# Side-chain changes in a minibinder against a Myxococcia DUF192 protein

The target is a DUF192 domain-containing protein from Myxococcia, possibly one domain of it: MRRALTLPVLCLAVWIPSCADGEVATRGRLLDREGDVQLELAITIADTEHTRQEGLRLHGPLGDGEALLLVFPNEGTVCITNAGVPFPIDVVFVSSSGLVAAVEPHIPADAPGPFCHPHTAMALELPWDTLRPLNYWKLELF

The starting design is a 69-residue minibinder: ARYIPLDEASFEELFEALPLSDSPADEENLERFFAILSDDPDVDEEVLERFRAFRERFLEAQRRREEER

Structure prediction before any mutation:
Amino acid sequence: MRRALTLPVLCLAVWIPSCADGEVATRGRLLDREGDVQLELAITIADTEHTRQEGLRLHGPLGDGEALLLVFPNEGTVCITNAGVPFPIDVVFVSSSGLVAAVEPHIPADAPGPFCHPHTAMALELPWDTLRPLNYWKLELF
Amino acid sequence: ARYIPLDEASFEELFEALPLSDSPADEENLERFFAILSDDPDVDEEVLERFRAFRERFLEAQRRREEER
Repeated sequence: MRRALTLPVLCLAVWIPSCADGEVATRGRLLDREGDVQLELAITIADTEHTRQEGLRLHGPLGDGEALLLVFPNEGTVCITNAGVPFPIDVVFVSSSGLVAAVEPHIPADAPGPFCHPHTAMALELPWDTLRPLNYWKLELF
Repeated sequence: ARYIPLDEASFEELFEALPLSDSPADEENLERFFAILSDDPDVDEEVLERFRAFRERFLEAQRRREEER
């Protein structure tokens, strides 16, 4: 029993250690050019240098409807690799305003790339073959 | 995937691992990468010079391998 709640930790109030909003996960959706929602996502945020550089190597495989979002402090040229990641993925590169700047579908396991795109403030990592051959427009986070 | 910092050491390790490919898409991706770096105003000229030198070494190694076959 965590009767040892003599620990002064509020999160260990212990019955529902749900992630606090904005600390571990958020919700998002990916829209097409017609404004239709194509994906609804449970998103894990990687917004430190360590978590961005580890990416899916640290996080591990994504299930259906799950995503990892690499978040950068500034918009610019972002390069990624799948080297050291033993499973294939899809990636969407997103500007600071939430607009899709580029997509990289069908990145194989361990593929070194690099896959680089300008105008990027976030990289949305998705399970393999999630992206359809359509024009994605916008990532919304809520 | 995972982020690659824009520094020579990170990319040298990665480029040494790249397979030699007959696929135009792989060669196009590499050339697009170098073009993006060359046009990026936030990339320091000293860093860009090192990447240019790396690109020259990579292309020369590729030519030598092809000639030895």

The binder's N-terminal loop forms backbone hydrogen bonds with target Arg52, Leu56, Cys79 and Thr81. Its first two helices cover target Cys79 and the stretch from Pro112 to Cys116.

All structures are computed, and each effect comes from comparing predicted interfaces rather than from measurement. Each trial changes the current lead, which is initially the starting design.

## 1. Y3H/F11Q/L18M

Binder Tyr3 touches target Arg52, Gln53 and Phe72. In the first helix, binder Phe11 meets target Cys79 and Pro114, and binder Leu18 meets target Pro112. For Y3H/F11Q/L18M, predicted binding is far lower, and no reliable pose emerges. Replacing Phe11 with polar glutamine may weaken a hydrophobic patch, but the three effects cannot be separated.

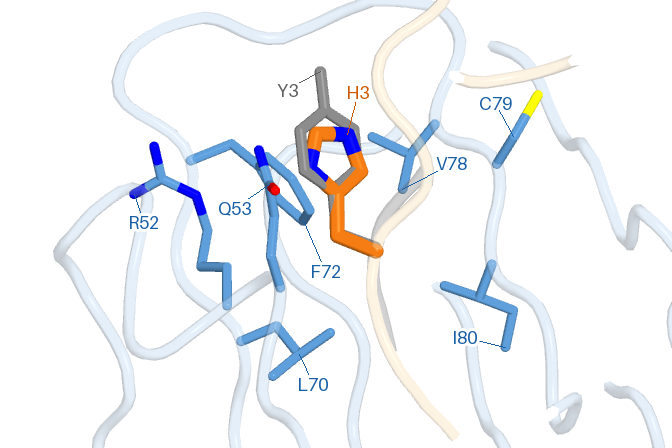
Y3H near target Arg52, Gln53 and Phe72, with the old side chain gray, the new one orange and target residues blue. Throughout, dashed lines are the polar contacts of just the one model drawn; only those that persist from model to model count as bonds in the text.

## 2. P5L

Binder Pro5, in the N-terminal loop, rests against target Gln53. With P5L in place, the model suggests much worse binding and cannot place the binder with confidence. Proline restricts the backbone, so it may hold the loop in a shape suited to hydrogen bonding with the target.

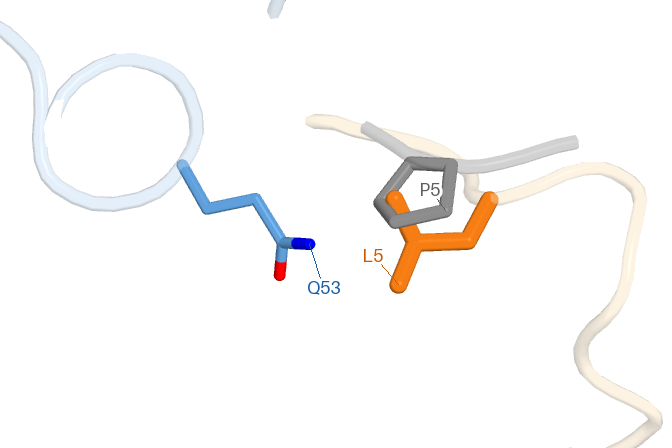
P5L beside target Gln53, with the variant laid onto the earlier pose.

## 3. A1K

Binder Ala1 touches target Ile80, and its backbone hydrogen-bonds to target Leu56, Asn82 and Glu125. The predicted effect of A1K is much weaker binding, with no dependable pose. A long, charged side chain probably fits poorly around this closely held terminus.

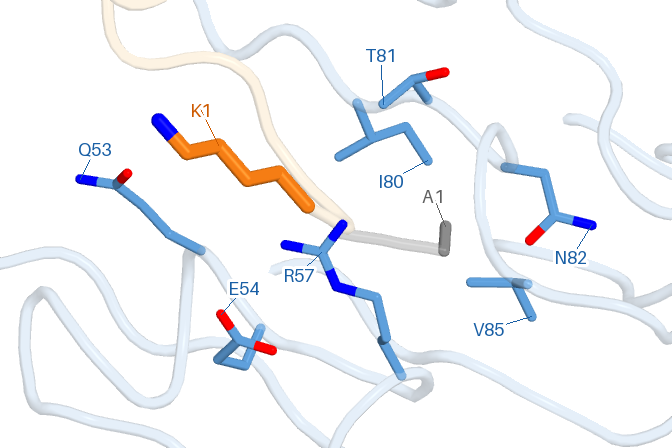
A1K near target Ile80, Thr81 and Asn82, with the variant laid onto the earlier pose.

## 4. L14I

Binder Leu14, in the first helix, contacts target Thr81 and Pro114. Predicted binding by the L14I variant resembles that of the current lead. Isoleucine keeps target Thr81 and trades Pro114 for Pro112, while binder Ile4 picks up Pro114. The patch appears to accept either isomer, and the lead is unchanged.

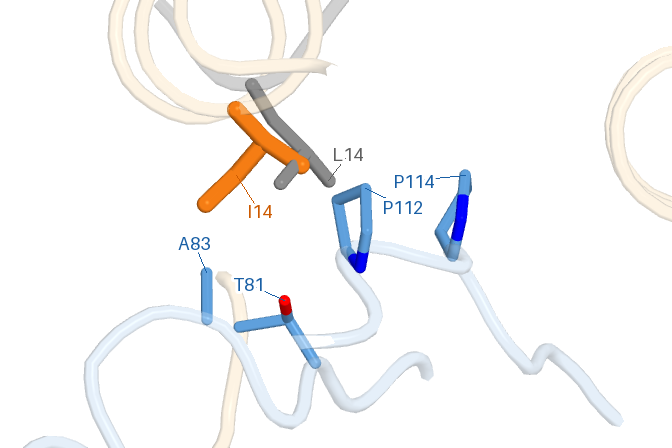
L14I among target Thr81, Pro112 and Pro114.

## 5. A17I

Binder Ala17, also in the first helix, has no consistent target contact. With A17I in place, predicted binding is stronger than for the current lead, and the change is carried forward.

Isoleucine only grazes target Ala83. Elsewhere, binder Ile4, Leu6 and Phe33 gain target Pro114, Cys79 and Phe115, respectively, while binder Ile36 loses target Thr77. The larger hydrophobic side chain may act indirectly, by settling its neighbours against the target.

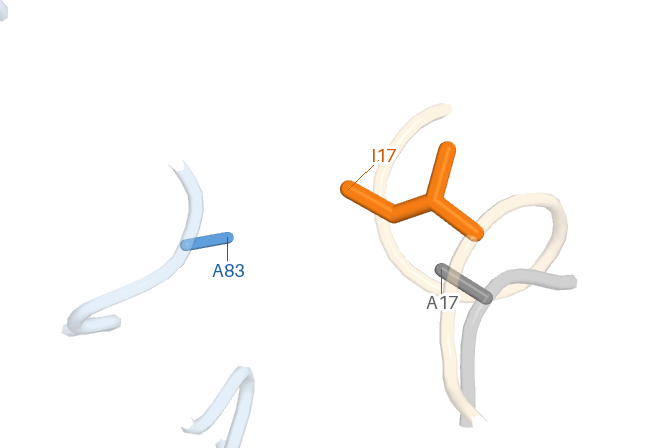
A17I beside target Ala83.

## 6. I4L

Binder Ile4 forms a backbone hydrogen bond with target Cys79 and contacts Cys79, Ile80, Thr81 and Pro114. For I4L, computed binding is lower. Leucine keeps the hydrogen bond but loses target Pro114, and binder Leu37 loses target Cys116. Isoleucine's branch near the backbone may better suit an extended chain running along a target strand.

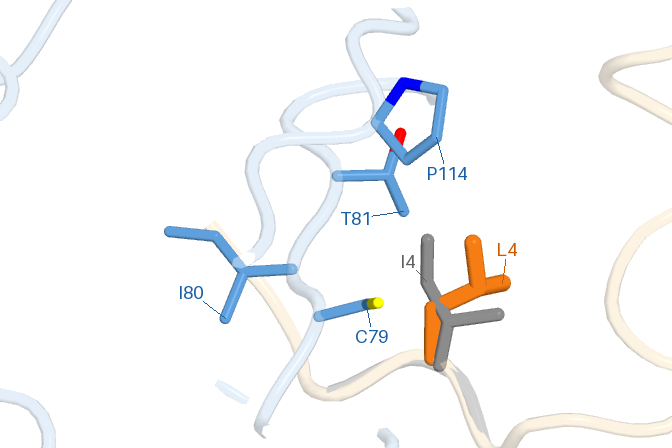
I4L against target Cys79, Ile80, Thr81 and Pro114.

## 7. A1I

Binder Ala1 still touches target Ile80, with its backbone held by target Leu56, Asn82 and Glu125. With A1I in place, the binder is expected to bind far worse, and its pose is uncertain. Isoleucine is uncharged yet fares like lysine, which points to bulk as the shared problem.

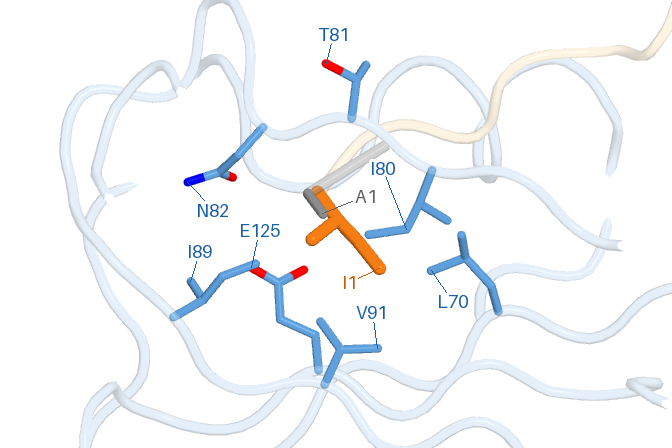
A1I among target Ile80, Asn82, Ile89 and Glu125.

## 8. Y3R/L18K/L37R

Binder Tyr3 contacts target Arg52, Gln53, Phe72 and Val78. Binder Leu18 touches target Pro112, and binder Leu37, in the second helix, touches target Cys79 and Cys116. The modelled effect of Y3R/L18K/L37R is much weaker binding, without a trustworthy pose. Three positive charges on a largely nonpolar face are probably costly, though none is tested alone.

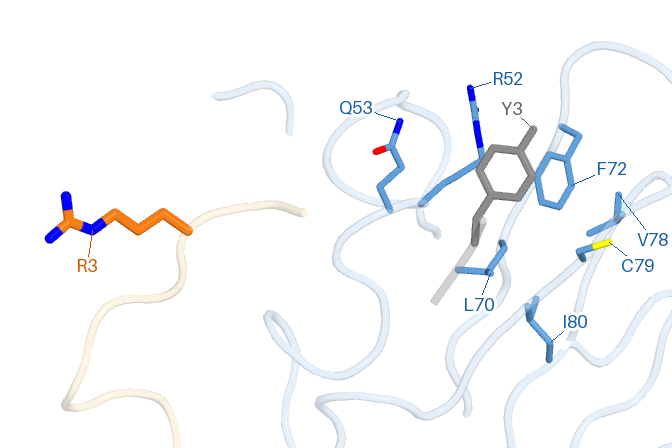
Y3R near target Arg52, Gln53 and Phe72, with the variant laid onto the earlier pose.

## 9. A1L/R2L/L6K

Binder Ala1 anchors the terminus beside target Ile80, and binder Leu6 touches target Cys79. Binder Arg2 lies against target Arg57, despite their like charges, and hydrogen-bonds to the backbone of target Thr81 and Ala83. Predicted binding by A1L/R2L/L6K trails far behind the current lead, and no pose is well supported. Bulk at position 1 could suffice to explain this, but the other changes may contribute.

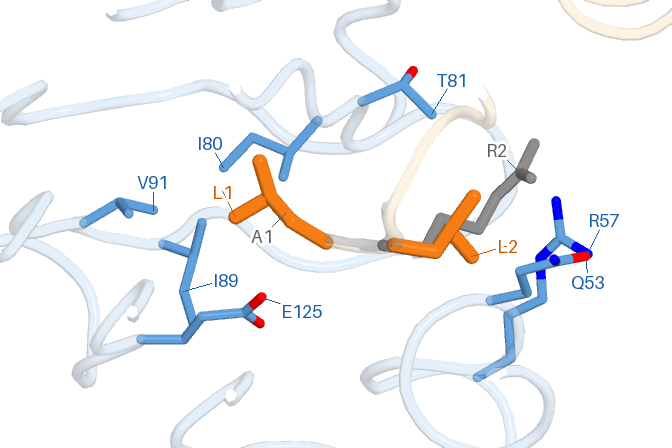
A1L and R2L near target Arg57, Ile80, Thr81 and Glu125.

## 10. I36F

Binder Ile36, in the second helix, contacts target Cys116, His117 and Pro118. With I36F in place, predicted binding is far weaker than for the current lead. The ring gains target Thr77 but loses His117, while binder Ile4, Phe33 and Leu37 lose target Pro114, Phe115 and Cys116, respectively. The larger side chain may push the helix out of its seat.

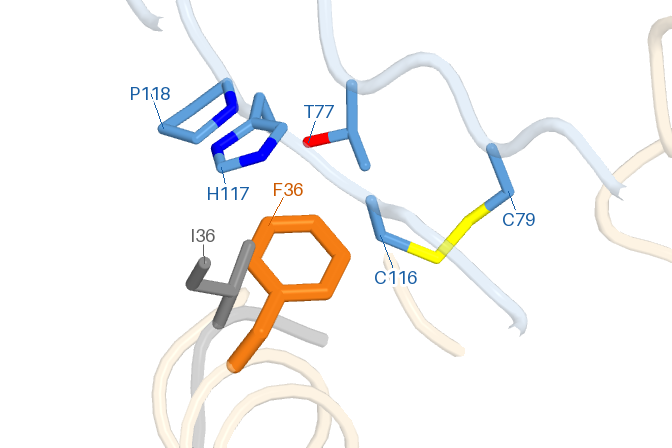
I36F near target Thr77, Cys116, His117 and Pro118.

## 11. P19S

Binder Pro19, in the first helix, only brushes target Pro112. For P19S, predicted binding is higher, and this variant becomes the lead.

Serine makes no consistent target contact. Binder Asp26 now reaches target Pro112, and binder Asn29 reaches target Gly113 and Phe115, although binder Ile4 and Leu6 lose some packing. Removing the rigid proline may let the second helix approach the target loop.

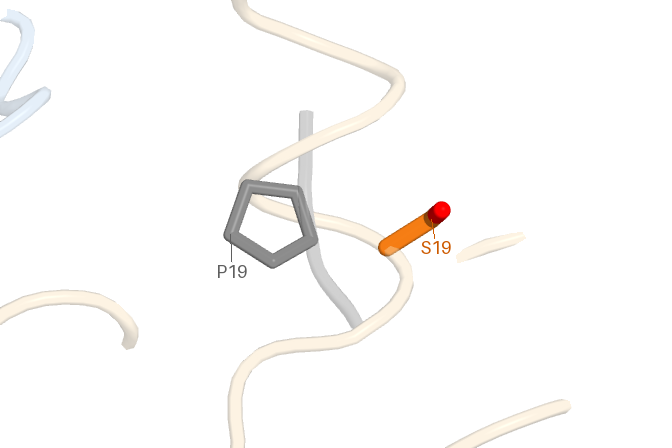
P19S, with the old binder laid onto the new pose and no target residue close enough to draw.

## 12. L6F

Binder Leu6, in the N-terminal loop, now touches target Thr77. With L6F in place, the model points to worse binding. The ring moves to target Cys79, while binder Phe11 loses target Cys79 and Pro114. Phenylalanine may be too large to share this surface comfortably.

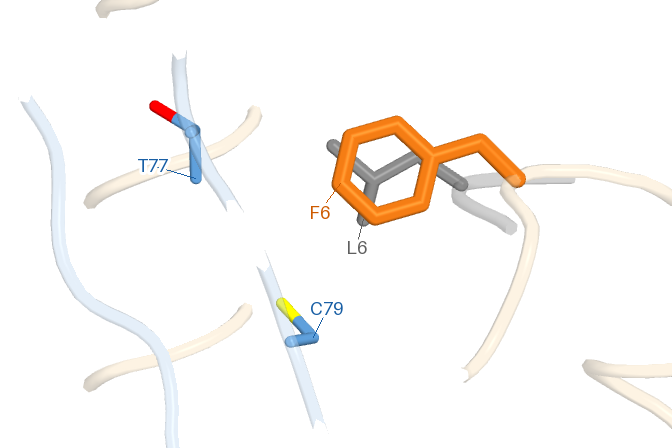
L6F near target Thr77 and Cys79.

## 13. A1G/Y3A/L37T

Binder Ala1 touches target Ile80, and binder Tyr3 touches target Arg52, Gln53 and Phe72. Binder Leu37 no longer has a consistent target contact. The predicted effect of A1G/Y3A/L37T is stronger binding, and all three changes are carried forward.

Gly1 and Ala3 keep their backbone hydrogen bonds while giving up packing against target Ile80 and Gln53, respectively. Thr37 makes no lasting contact, and binder Ile36 gains target Pro118. Smaller side chains may let the terminus seat more easily. No single change can be credited, but the tyrosine ring appears dispensable here.

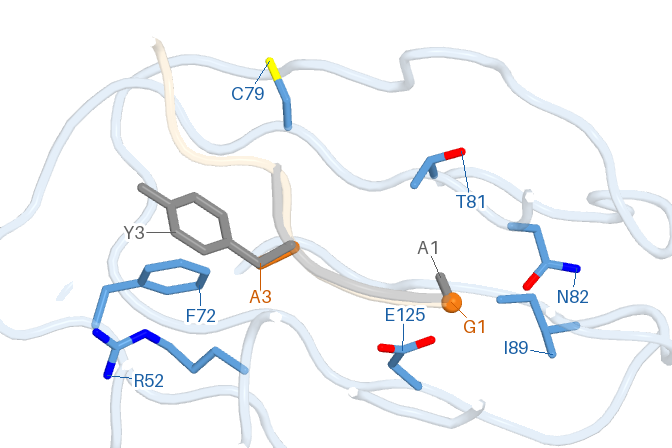
A1G and Y3A near target Arg52, Phe72, Asn82 and Glu125.

## 14. G1I/R2A/D40H

Binder Gly1 is held through its backbone, and binder Arg2 contacts target Arg57, Thr81 and Ala83. Binder Asp40, in a loop after the second helix, hydrogen-bonds to target Thr77. Predicted binding by G1I/R2A/D40H falls far below that of the current lead.

Ile1 gains contacts including target Ile89, Val91 and Ile107, and His40 still bonds to target Thr77. Ala2 loses the hydrogen bond to target Ala83. That loss or crowding at position 1 may be responsible, and the added contacts evidently do not compensate.

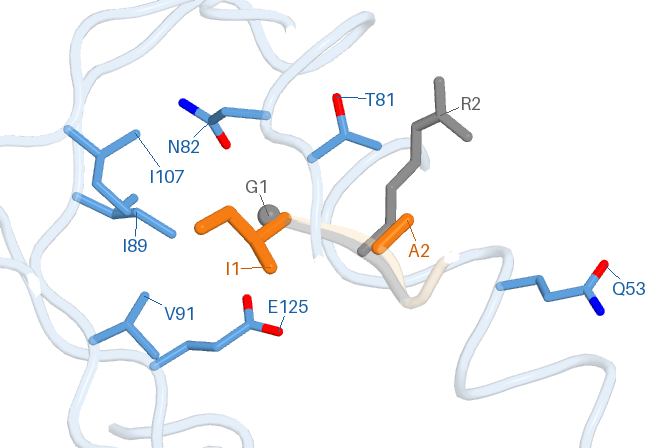
G1I and R2A near target Gln53, Thr81, Ile89, Val91 and Ile107.

## 15. F11E

Binder Phe11 lies against target Cys79 and Pro114. With F11E in place, predicted binding is much weaker than for the current lead. Glutamate holds neither contact, and binder Leu14 loses target Pro112 and Pro114. As the earlier combination containing F11Q suggested, this patch seems to need a hydrophobic side chain.

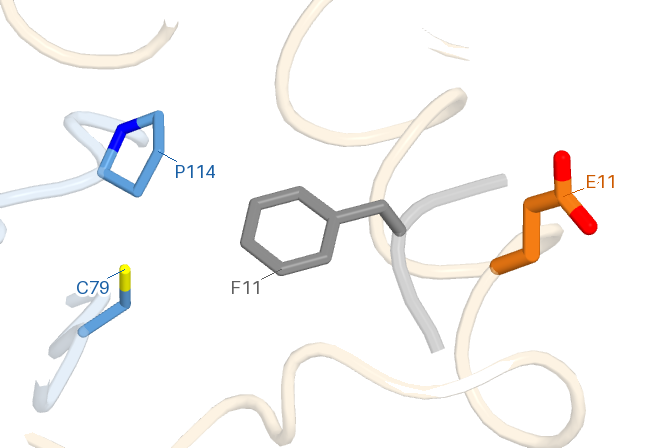
F11E near target Cys79 and Pro114.

## 16. P24E

Binder Pro24, in the second helix, has no consistent target contact. For P24E, predicted binding is about steady, and the lead is unchanged. Glutamate also stays clear of the target, which probably explains the tolerance, although binder Ile36 loses target Pro118.

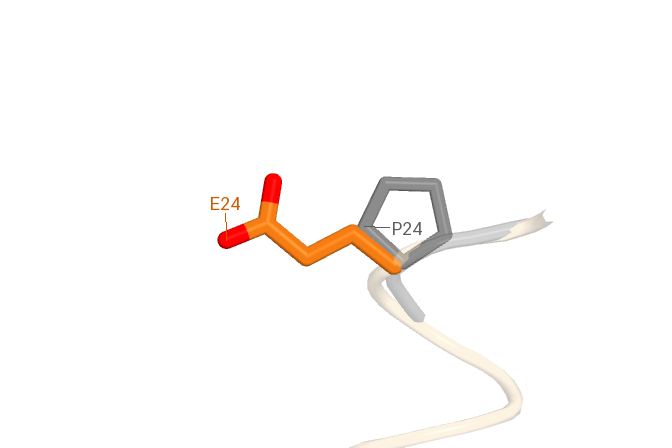
P24E, with no target residue close enough to draw.

## 17. I4T/L18I/L30F

Binder Ile4 contacts target Cys79, Ile80 and Thr81. Binder Leu18 touches target Pro112, and binder Leu30, in the second helix, grazes target Pro114. With I4T/L18I/L30F in place, the binder is predicted to bind far worse.

Thr4 keeps target Cys79 but loses Ile80 and Thr81. Ile18 retains target Pro112, and Phe30 has no lasting contact. Reduced hydrophobic packing at position 4 is a plausible cause, though it is not isolated.

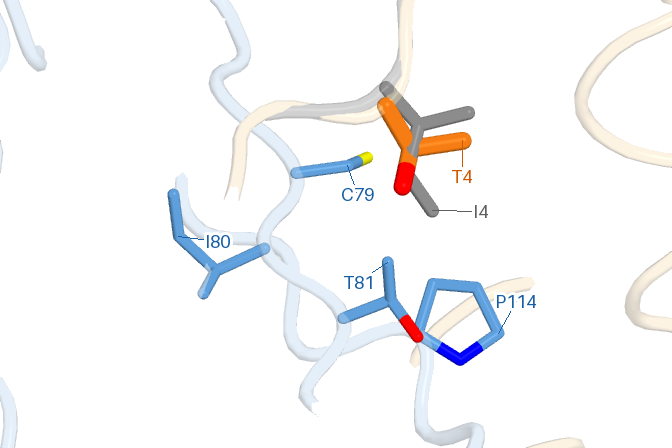
I4T near target Cys79, Ile80, Thr81 and Pro114.

## 18. L6F

Binder Leu6 still touches target Thr77, now in a lead carrying A1G/Y3A/L37T. The predicted effect of L6F is weaker binding. The ring contacts both target Thr77 and Cys79, and this time binder Phe11 keeps its partners. Phenylalanine thus trails leucine in both backgrounds, but the contacts do not explain why here.

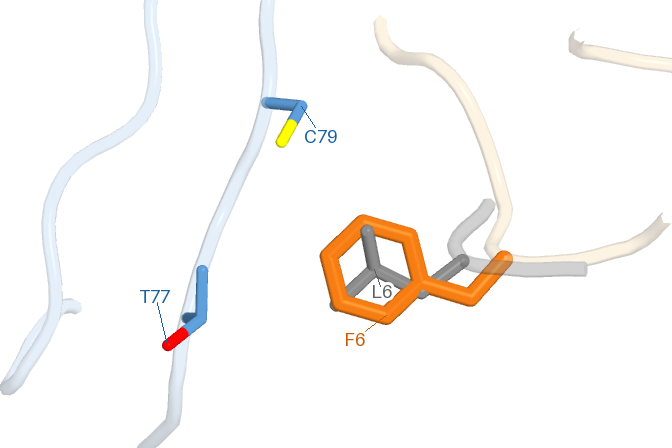
L6F beside target Thr77 and Cys79.

## The final design

The best design comes from trial 13 and carries A1G/Y3A/A17I/P19S/L37T. It is predicted to bind far better than the starting design, with a confidently modelled interface.

Final sequence: GRAIPLDEASFEELFEILSLSDSPADEENLERFFAITSDDPDVDEEVLERFRAFRERFLEAQRRREEER

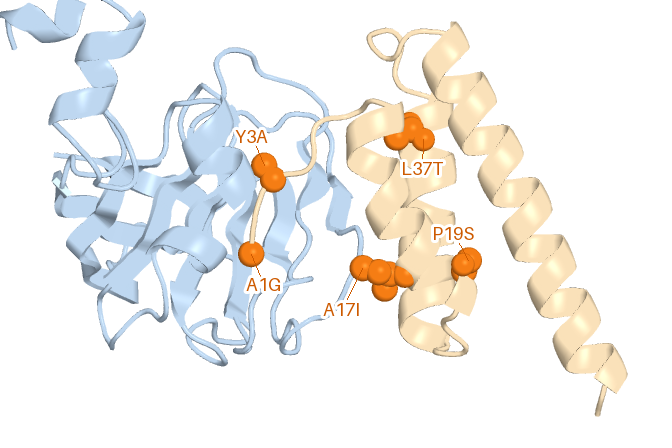
The final complex, with the target pale blue, the binder pale orange and side chains that differ from the start as orange spheres.

## What the target wants from a binder

The predictions favor an N-terminal loop held by backbone hydrogen bonds to target Arg52, Leu56, Cys79, Thr81, Asn82 and Glu125. Binder position 1 should be glycine or alanine, and alanine can serve at position 3. Isoleucine is preferred at 4, proline at 5 and leucine at 6. Arg2 is retained, though never tested alone.

They also favor hydrophobic cover over target Cys79 and Pro112 to Pro118. Binder Phe11, leucine or isoleucine at 14, Ile17 and Ile36 supply it, alongside Leu18 and the untested Phe33. Serine is preferred to proline at 19, and position 24 tolerates glutamate.

The changes to avoid, by these predictions, are bulk at position 1, phenylalanine at 6 or 36, leucine at 4 or 5, and charged or polar replacements for Phe11.